# An antibody Fv against a Bacillus recombinase zinc ribbon protein

The target, a Bacillus recombinase zinc beta ribbon domain-containing protein (possibly just one domain of it): MAVFTGKMICSHCEKLYKRKNERGIFKWVCQGYDNYSSCKRIIVDENRMVEFISRRLKIEERSEENIYNLIMHKVDRIQVSDKNDFIVHMVNQEPMYMKEGQIQY

The starting Fv: VH: EVKLVESGGGLVKPGGSLKLSCAASGFTFSDYFMSWIRQTPEKRLEWVATISKKGQFIYYPDSVKGRFTISKDNARNTLYLQMSSLRSGDTALYYCTRSGPESSPIDVWGQGTTVTVSS VL: DVLMTQTPLSLPVSLGDQASISCRSSQSLVAGDGNNYLEWYLQKPGQSPKLLIYKASNRFSGVPDRFSGSGSGTDFTLKISRVEAEDLGVYYCFQTSAYTHTFGSGTKLEIK

Predicted structure:
């Protein structure tokens, strides 16, 4: 199970994002865009999203597998705004708000 | 023509509850984000709640979080605001409003329904 | 929450004057798409608010071109080039850049 399976949702069409492998780099793409080109093309880099959430949670763990497992259990949903911003809804915590420049590079 | 008509306002004592309704017509209701916005007696405008097209995303300011519940019934073209634990500071004219996708501005306002919280 | 500060609170004018209203935010209103999510509304006496400007500078359909919005980041201005009687009322700025949305306190445009 990938770290964000069933959790990343488009604000515009309210459909799940799906995971894609682009030359060894995992990306998340809106099903509404990918299947029908009906939504904005907002693509989320998996590793950058994980890195951002890890910094905000102040995770000191260095093992990539352990970081991914911790995030998978702490994150309820990721809302992808059509403003190219993100709201990370947490299990039993307040949401995190993120701008695109903090995630996609 | 596009219309939003609020109802359910009234006088209620502190600690009480009230449910507002907003009947929508003239547009495809399920395609829009909807919000409640209130205007205080001092004429300040305050955002109260927003609900997404399918209702999967709902937002509140801290001032009403846990006390108010926004909902929509897409089959009946109706937006609701369930208010509980009402306070004197909740006294206001409550507007039903429409905006499109999250990035769209408010392009339609109802005429409002008045809520007065007084002992 | 993002604090929105409007100045002035009251703006007396003569018909035909230029009017300028300032709105400042406690944090940047630039979203991830590069747009400034700042809107201007006019509430005429006895009416619901009406949209004038969105994304800082775009006039909504049917809004006269004497209205113009400008600014970016934290500092925004609404200008009315020649005030007409139908422009009188209270002007509010509104930000939707954050997930909690906030209005400015309002500026009453009135005749001297």

At the site, VH CDR-H2 meets the target's His12–Glu14 loop and the strands beside it. CDR-H3 reaches toward Ser11 and Asp82, while the VL loops surround Lys83 and extend to Tyr97. Binder residues are labelled VH or VL and numbered sequentially along each chain; unlabelled residues are the target's.

All structures and shifts in binding here come from computation, not experiment. Each step edits the reference, meaning the best design so far.

## The heavy-chain loops and the His12–Glu14 edge

Step 1 combines VH p.Gln56Ile/p.Glu102Tyr with VL p.Gly32Ser. VH Gln56 hydrogen-bonds to Glu14, VH Glu102 to Ser11 and Ser81, and the VL Gly32 backbone to Lys83 and Asp85. The variant ranks worse. VL Ser32 adds bonds to Asp85 and the Glu100 backbone, but VH Ile56 loses its side-chain bond, and VH Tyr102 merely rests against His12 and Asp82. The polar losses may outweigh the gains.

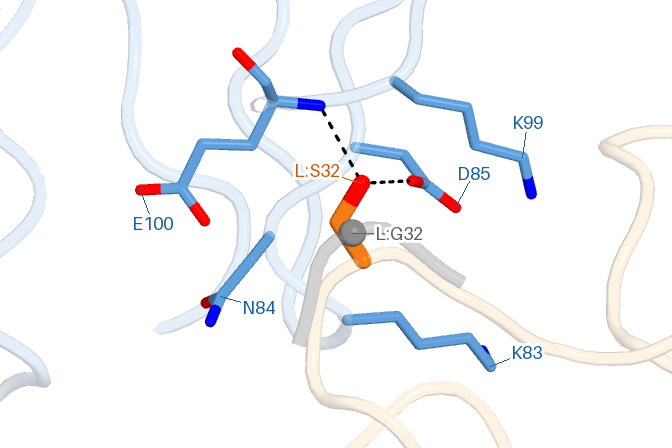
VL p.Gly32Ser near Lys83, Asp85 and Glu100, with the old side chain gray, the new one orange and target residues blue. In every panel, a dashed line is a polar contact in that particular model; the discussion ignores those that don't recur across predictions.

Step 2 is VH p.Lys53Leu/p.Gly55Asn/p.Glu102Lys. VH Lys53 bonds to the His12 backbone, VH Gly55 grazes Glu14, and VH Glu102 holds its serine partners. These edits are predicted to weaken binding. VH Leu53 keeps only a backbone bond to Glu14, VH Asn55 adds nothing, and VH Lys102 leans on His12 without pairing with Asp82. Lost hydrogen bonds are a plausible cause.

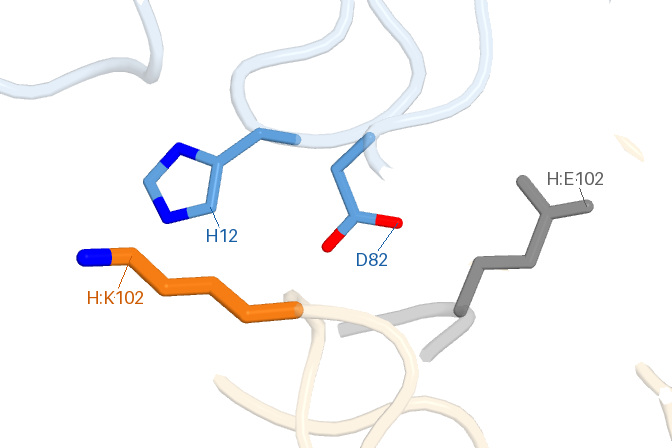
VH p.Glu102Lys beside His12 and Asp82.

In step 3, VH p.Gly55Tyr/p.Phe57His joins VL p.Asp33Trp. VH Gly55 skims Glu14, VH Phe57 lies against Ile9, Glu14 and Gln79, and VL Asp33 against Lys83. The result ranks far worse, and the complex cannot be modelled reliably. Added bulk or a more polar ring beside Ile9 could be responsible.

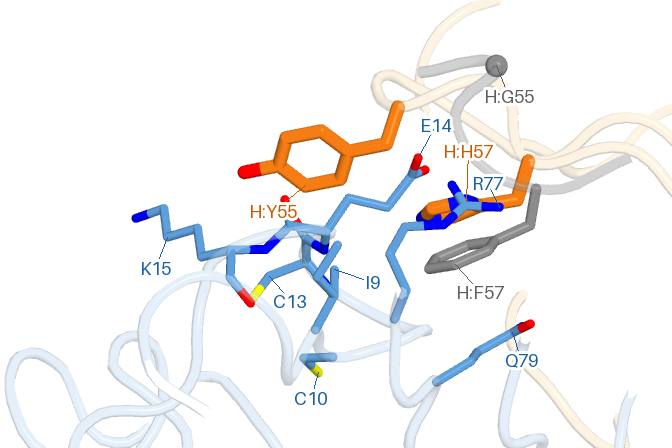
VH p.Gly55Tyr/p.Phe57His overlaid on the reference pose, near Ile9, Glu14 and Gln79.

## The CDR3 loops and their neighbours

Step 4 pairs VH p.Lys53Leu with VL p.Thr96Glu/p.Tyr99Arg. VH Lys53 bonds to the His12 backbone, VL Thr96 bonds to Lys83, and VL Tyr99 covers Ile87 and Tyr97. Predicted binding weakens sharply, with no dependable pose. VH Leu53 still gave a pose in step 2, so suspicion falls on the new VL charges, especially arginine over a hydrophobic patch.

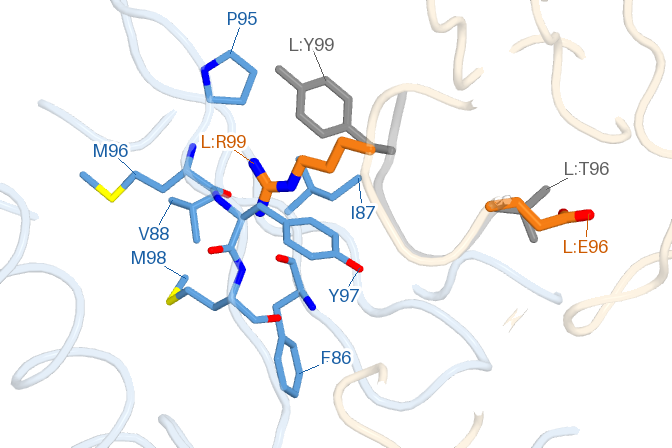
VL p.Thr96Glu/p.Tyr99Arg overlaid on the reference pose, near Ile87, Pro95 and Tyr97.

Step 5 brings VH p.Ser52Gly/p.Glu102Lys and VL p.Ala31Pro. VH Ser52 bonds to Glu14, VH Glu102 bonds to Ser11 and Ser81, and VL Ala31 touches Lys83. This design ranks much worse, and its placement is uncertain. Glycine removes a hydroxyl that suits Glu14, and proline may distort CDR-L1, but their effects cannot be separated.

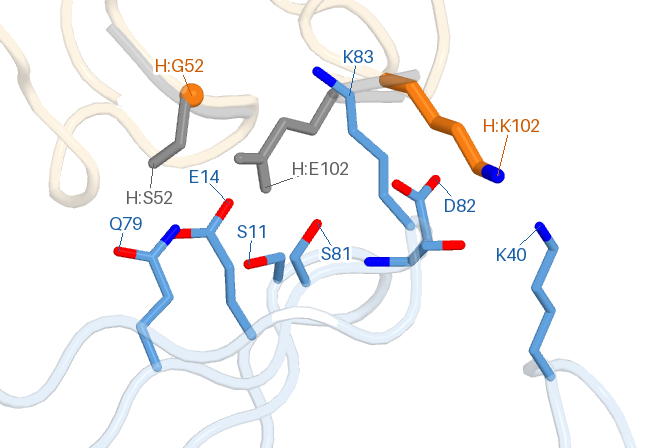
VH p.Ser52Gly/p.Glu102Lys overlaid on the reference pose, near Ser11, Glu14 and Ser81.

Step 6, VH p.Phe33Val/p.Pro101Val with VL p.Ala98Phe, alters residues that only brush the target: VH Phe33 at Ser11, VH Pro101 at His12 and Asp82, and VL Ala98 at Tyr97. It ranks far worse and yields no trustworthy complex. Such faint contacts don't explain this; the original residues may support loop shape.

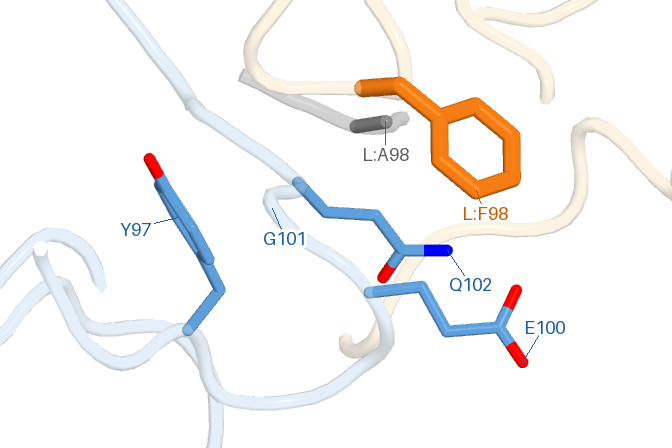
VL p.Ala98Phe near Tyr97 and Gln102.

For step 7, the edits are VH p.Phe57Tyr/p.Ser103Asp and VL p.Tyr99Phe. VH Phe57 contacts Ile9, Glu14 and Gln79, VH Ser103 grazes Lys83, and VL Tyr99 sits on Ile87 and Tyr97. Binding is predicted to weaken greatly, and the pose is unresolved. The rings may be sensitive to a single hydroxyl, or the new aspartate may be unwelcome near Asp82.

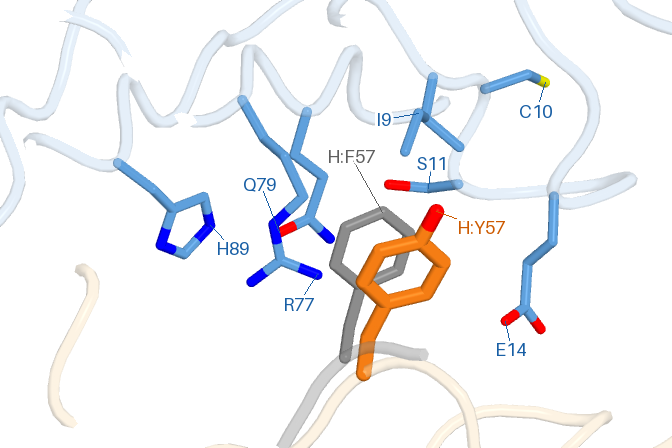
VH p.Phe57Tyr overlaid on the reference pose, near Ile9, Glu14 and Gln79.

## The light chain around Lys83 and Tyr97

Step 8 combines VH p.Gln56Ile with VL p.Gly32Ser/p.Ala98Asn. VH Gln56 bonds to Glu14, VL Gly32 uses its backbone to hold Lys83 and Asp85, and VL Ala98 hardly reaches Tyr97. The design ranks better and becomes the reference, carrying all three edits forward.

VH Ile56 now packs against Ile9 and Glu14, and its backbone bonds to Arg77. VL Ser32 adds bonds to Asp85 and the Lys99 backbone, while VL Asn98 settles against Tyr97. Nearby, VH Phe57 and VH Tyr59 reach His89. A broader fit probably helps, but two of these edits also appeared in step 1, so their value seems to depend on what accompanies them.

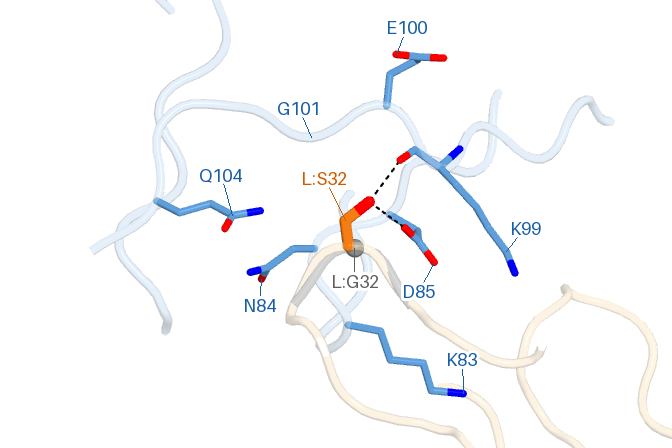
VL p.Gly32Ser among Lys83, Asn84, Asp85 and Lys99.

Step 9 applies VH p.Lys54Arg/p.Ile56Trp and VL p.Asp33Arg. VH Lys54 contacts Glu14, and VH Ile56 contacts Ile9, Glu14 and Arg77. VL Asp33 now forms a salt bridge with Lys40 and a backbone bond with Lys83. The ranking is far worse. Both new VH residues keep contact with Glu14, but VL Arg33 leaves the lysines for Glu100, and VL Ser32 loses bonds to the Asp85 and Lys99 region. Disturbing CDR-L1 may cost more than the new salt bridge returns.

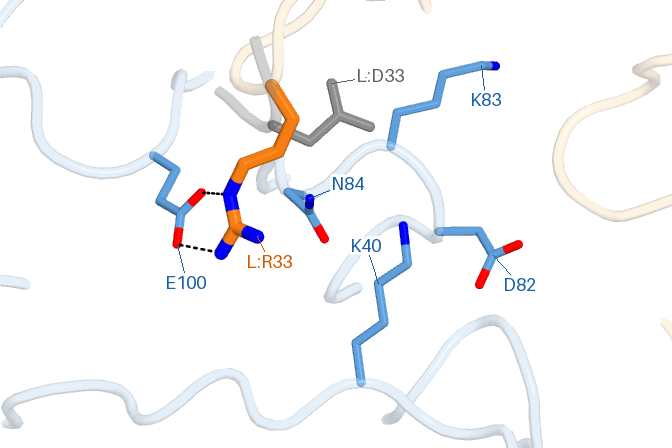
VL p.Asp33Arg with Lys40, Lys83, Asn84 and Glu100.

Step 10 joins VH p.Glu102Pro to VL p.Asn98Arg/p.Tyr99Phe. In this reference, VH Glu102 bonds to Ser11, Gln79, Asp82 and Lys83. VL Asn98 touches Tyr97, and VL Tyr99 spans Ile87, Pro95 and Tyr97. Modelled binding is much weaker, with no reliable arrangement of the partners. Proline cannot supply those side-chain bonds, though VL Phe99, shared with step 7, is also suspect.

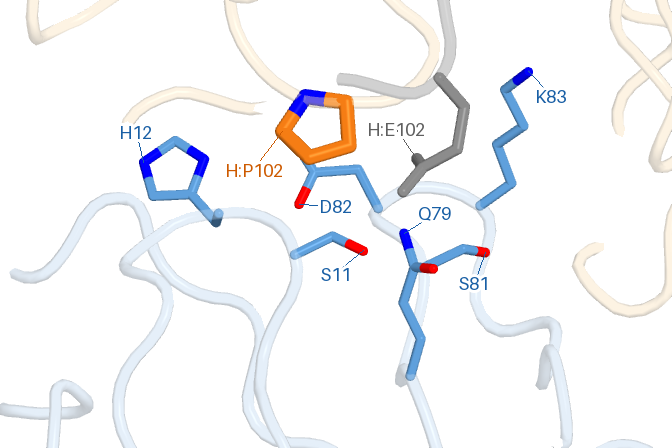
VH p.Glu102Pro overlaid on the reference pose, near Ser11, Gln79, Asp82 and Lys83.

Step 11 consists of VH p.Ser104Glu and VL p.Tyr37Asp/p.Ser97Thr. VH Ser104 skims Lys83, VL Tyr37 packs against it, and the VL Ser97 backbone bonds to Tyr97. The variant ranks far worse. VL Asp37 does form a salt bridge with Lys83, but VL Thr97 loses the backbone bond and VH Glu104 finds no lasting partner. An exposed charge pair may be a poor substitute for a ring lying along the lysine.

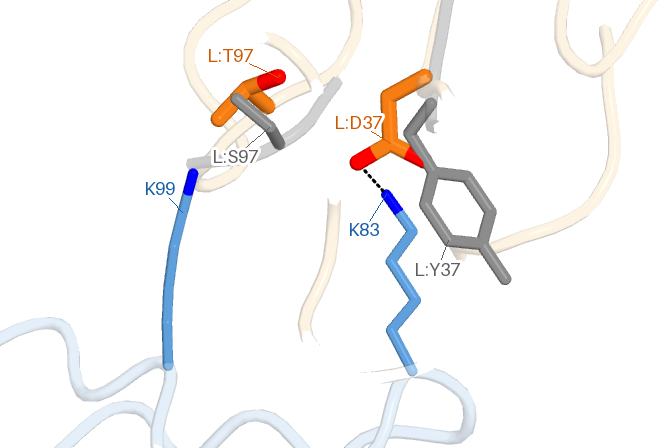
VL p.Tyr37Asp/p.Ser97Thr with Lys83 and Lys99.

Step 12 is VL p.Leu29Phe/p.Ser32Ala/p.Tyr99Trp. VL Leu29 brushes Lys99, VL Ser32 bonds to Lys83, Asp85 and Lys99, and VL Tyr99 covers the Ile87 patch. The edits are predicted to weaken binding severely, leaving the pose in doubt. Alanine lacks the serine hydroxyl, and the larger rings may not fit.

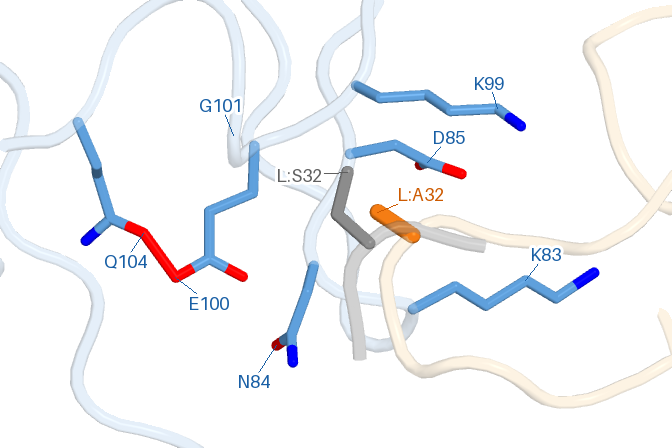
VL p.Ser32Ala near Lys83, Asp85 and Lys99.

Step 13 takes VH p.Ile56Asp with VL p.Ser32Ala/p.Tyr99Arg. VH Ile56 rests on Ile9 and Glu14, VL Ser32 bonds around Asp85, and VL Tyr99 lies over Ile87, Pro95 and Tyr97. It ranks much worse, without a credible pose. Aspartate could repel Glu14, and this is another design that fares badly without VL Tyr99, although that residue is never edited alone.

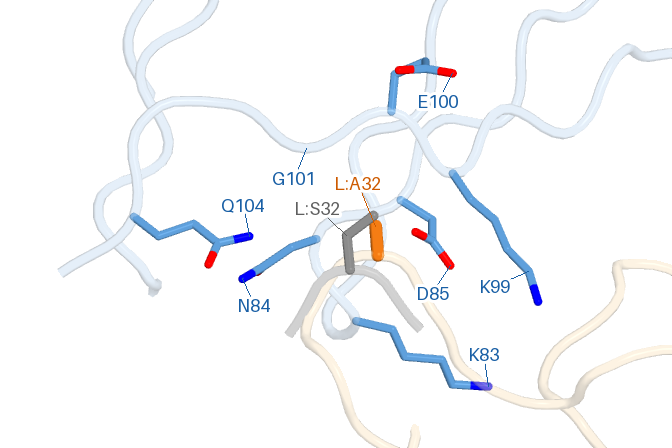
VL p.Ser32Ala overlaid on the reference pose, near Asn84, Asp85 and Lys99.

## CDR-H3 between His12 and Asp82

Step 14 is VH p.Gly55Ser/p.Glu102Tyr/p.Ser104Gly. VH Gly55 and VH Ser104 only graze Glu14 and Lys83, respectively, while VH Glu102 bonds to Ser11, Gln79, Asp82 and Lys83. The combination is predicted to strengthen binding, and all three edits enter the reference.

VH Tyr102 packs against His12, Ser38 and Asp82, and bonds to the side chain and backbone of Ser38, which it did not reach in step 1. VH Ser55 remains marginal and VH Gly104 makes no stable contact, but they may let the loops settle differently. VH Lys53 gains a bond to the His12 side chain and VH Tyr59 one to His89. Together, these gains seem to outweigh losses that include the salt bridge from VL Asp33 to Lys40.

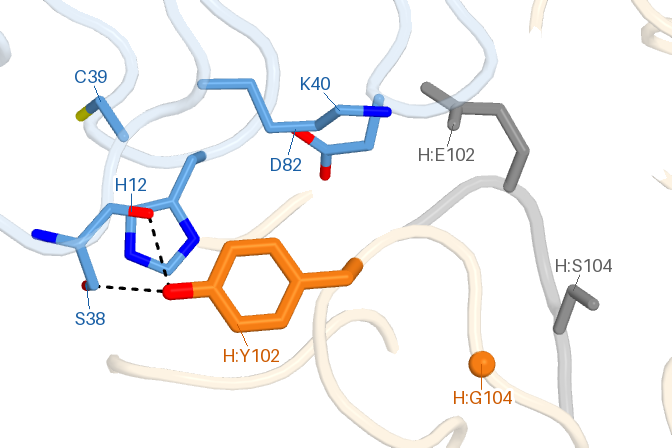
VH p.Glu102Tyr/p.Ser104Gly near His12, Ser38 and Asp82.

Step 15 combines VH p.Tyr59Phe/p.Tyr102Val with VL p.Ser97Gly. VH Tyr59 bonds to Gln79 and His89, VH Tyr102 to Ser38, and the VL Ser97 backbone to Tyr97. This variant ranks worse. VH Phe59 still packs against Ile87 and His89, and VH Val102 against Ser11, His12 and Asp82, but all three positions lose their hydrogen bonds. Packing alone appears insufficient here.

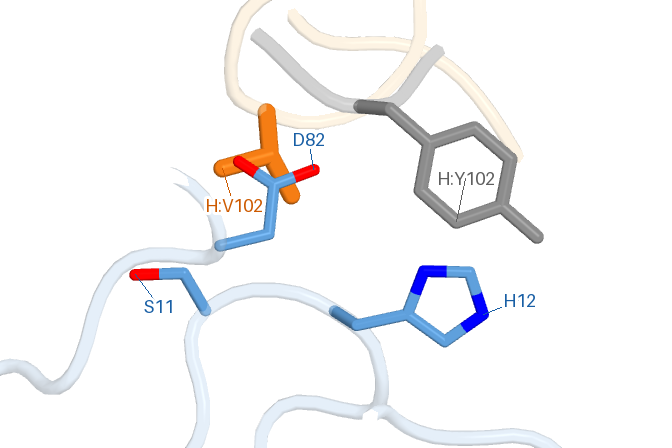
VH p.Tyr102Val beside Ser11, His12 and Asp82.

## The whole interface

The best design comes from step 14. It carries VH p.Gly55Ser/p.Gln56Ile/p.Glu102Tyr/p.Ser104Gly and VL p.Gly32Ser/p.Ala98Asn, ranks far better than the start, and has a confidently predicted interface.

Its sequence: VH: EVKLVESGGGLVKPGGSLKLSCAASGFTFSDYFMSWIRQTPEKRLEWVATISKKSIFIYYPDSVKGRFTISKDNARNTLYLQMSSLRSGDTALYYCTRSGPYSGPIDVWGQGTTVTVSS VL: DVLMTQTPLSLPVSLGDQASISCRSSQSLVASDGNNYLEWYLQKPGQSPKLLIYKASNRFSGVPDRFSGSGSGTDFTLKISRVEAEDLGVYYCFQTSNYTHTFGSGTKLEIK

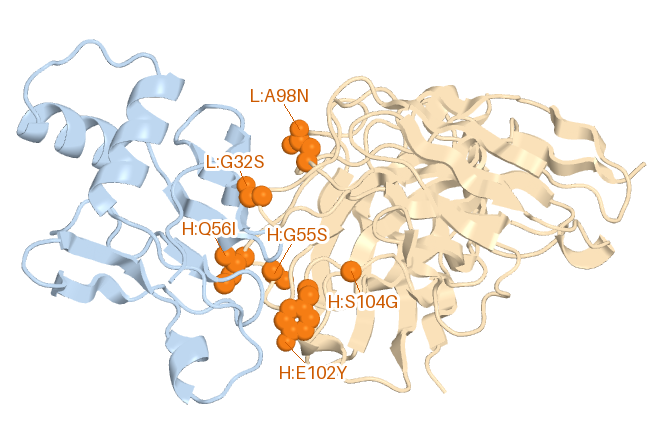
The final complex, with the target pale blue, the binder pale orange and side chains that differ from the start as orange spheres.

Because edits always come in groups, each preference is an inference. At the His12–Glu14 edge, the predictions favor hydrogen-bonding partners from VH Ser52, Lys53 and Lys54, with isoleucine alongside at VH 56. Across the strands they favor aromatic rings: VH Phe57 over Ile9 and Gln79, VH Tyr59 bonding to Gln79 and His89, and VL Tyr99 over Ile87, Pro95 and Tyr97. Tyrosine at VH 102 is favored in the setting where it reaches Ser38.

Around Lys83, the predictions favor the ring of VL Tyr37 and preserved backbone bonds from VL Asp33 and Thr96. A small hydroxyl side chain at VL 32 suits Asp85, while VL Ser97 and Asn98 meet Tyr97. They argue against replacing VH Phe57 or VL Tyr99, even conservatively, against putting bulk at VL 33, and against giving up packing or hydrogen bonds for a new salt bridge.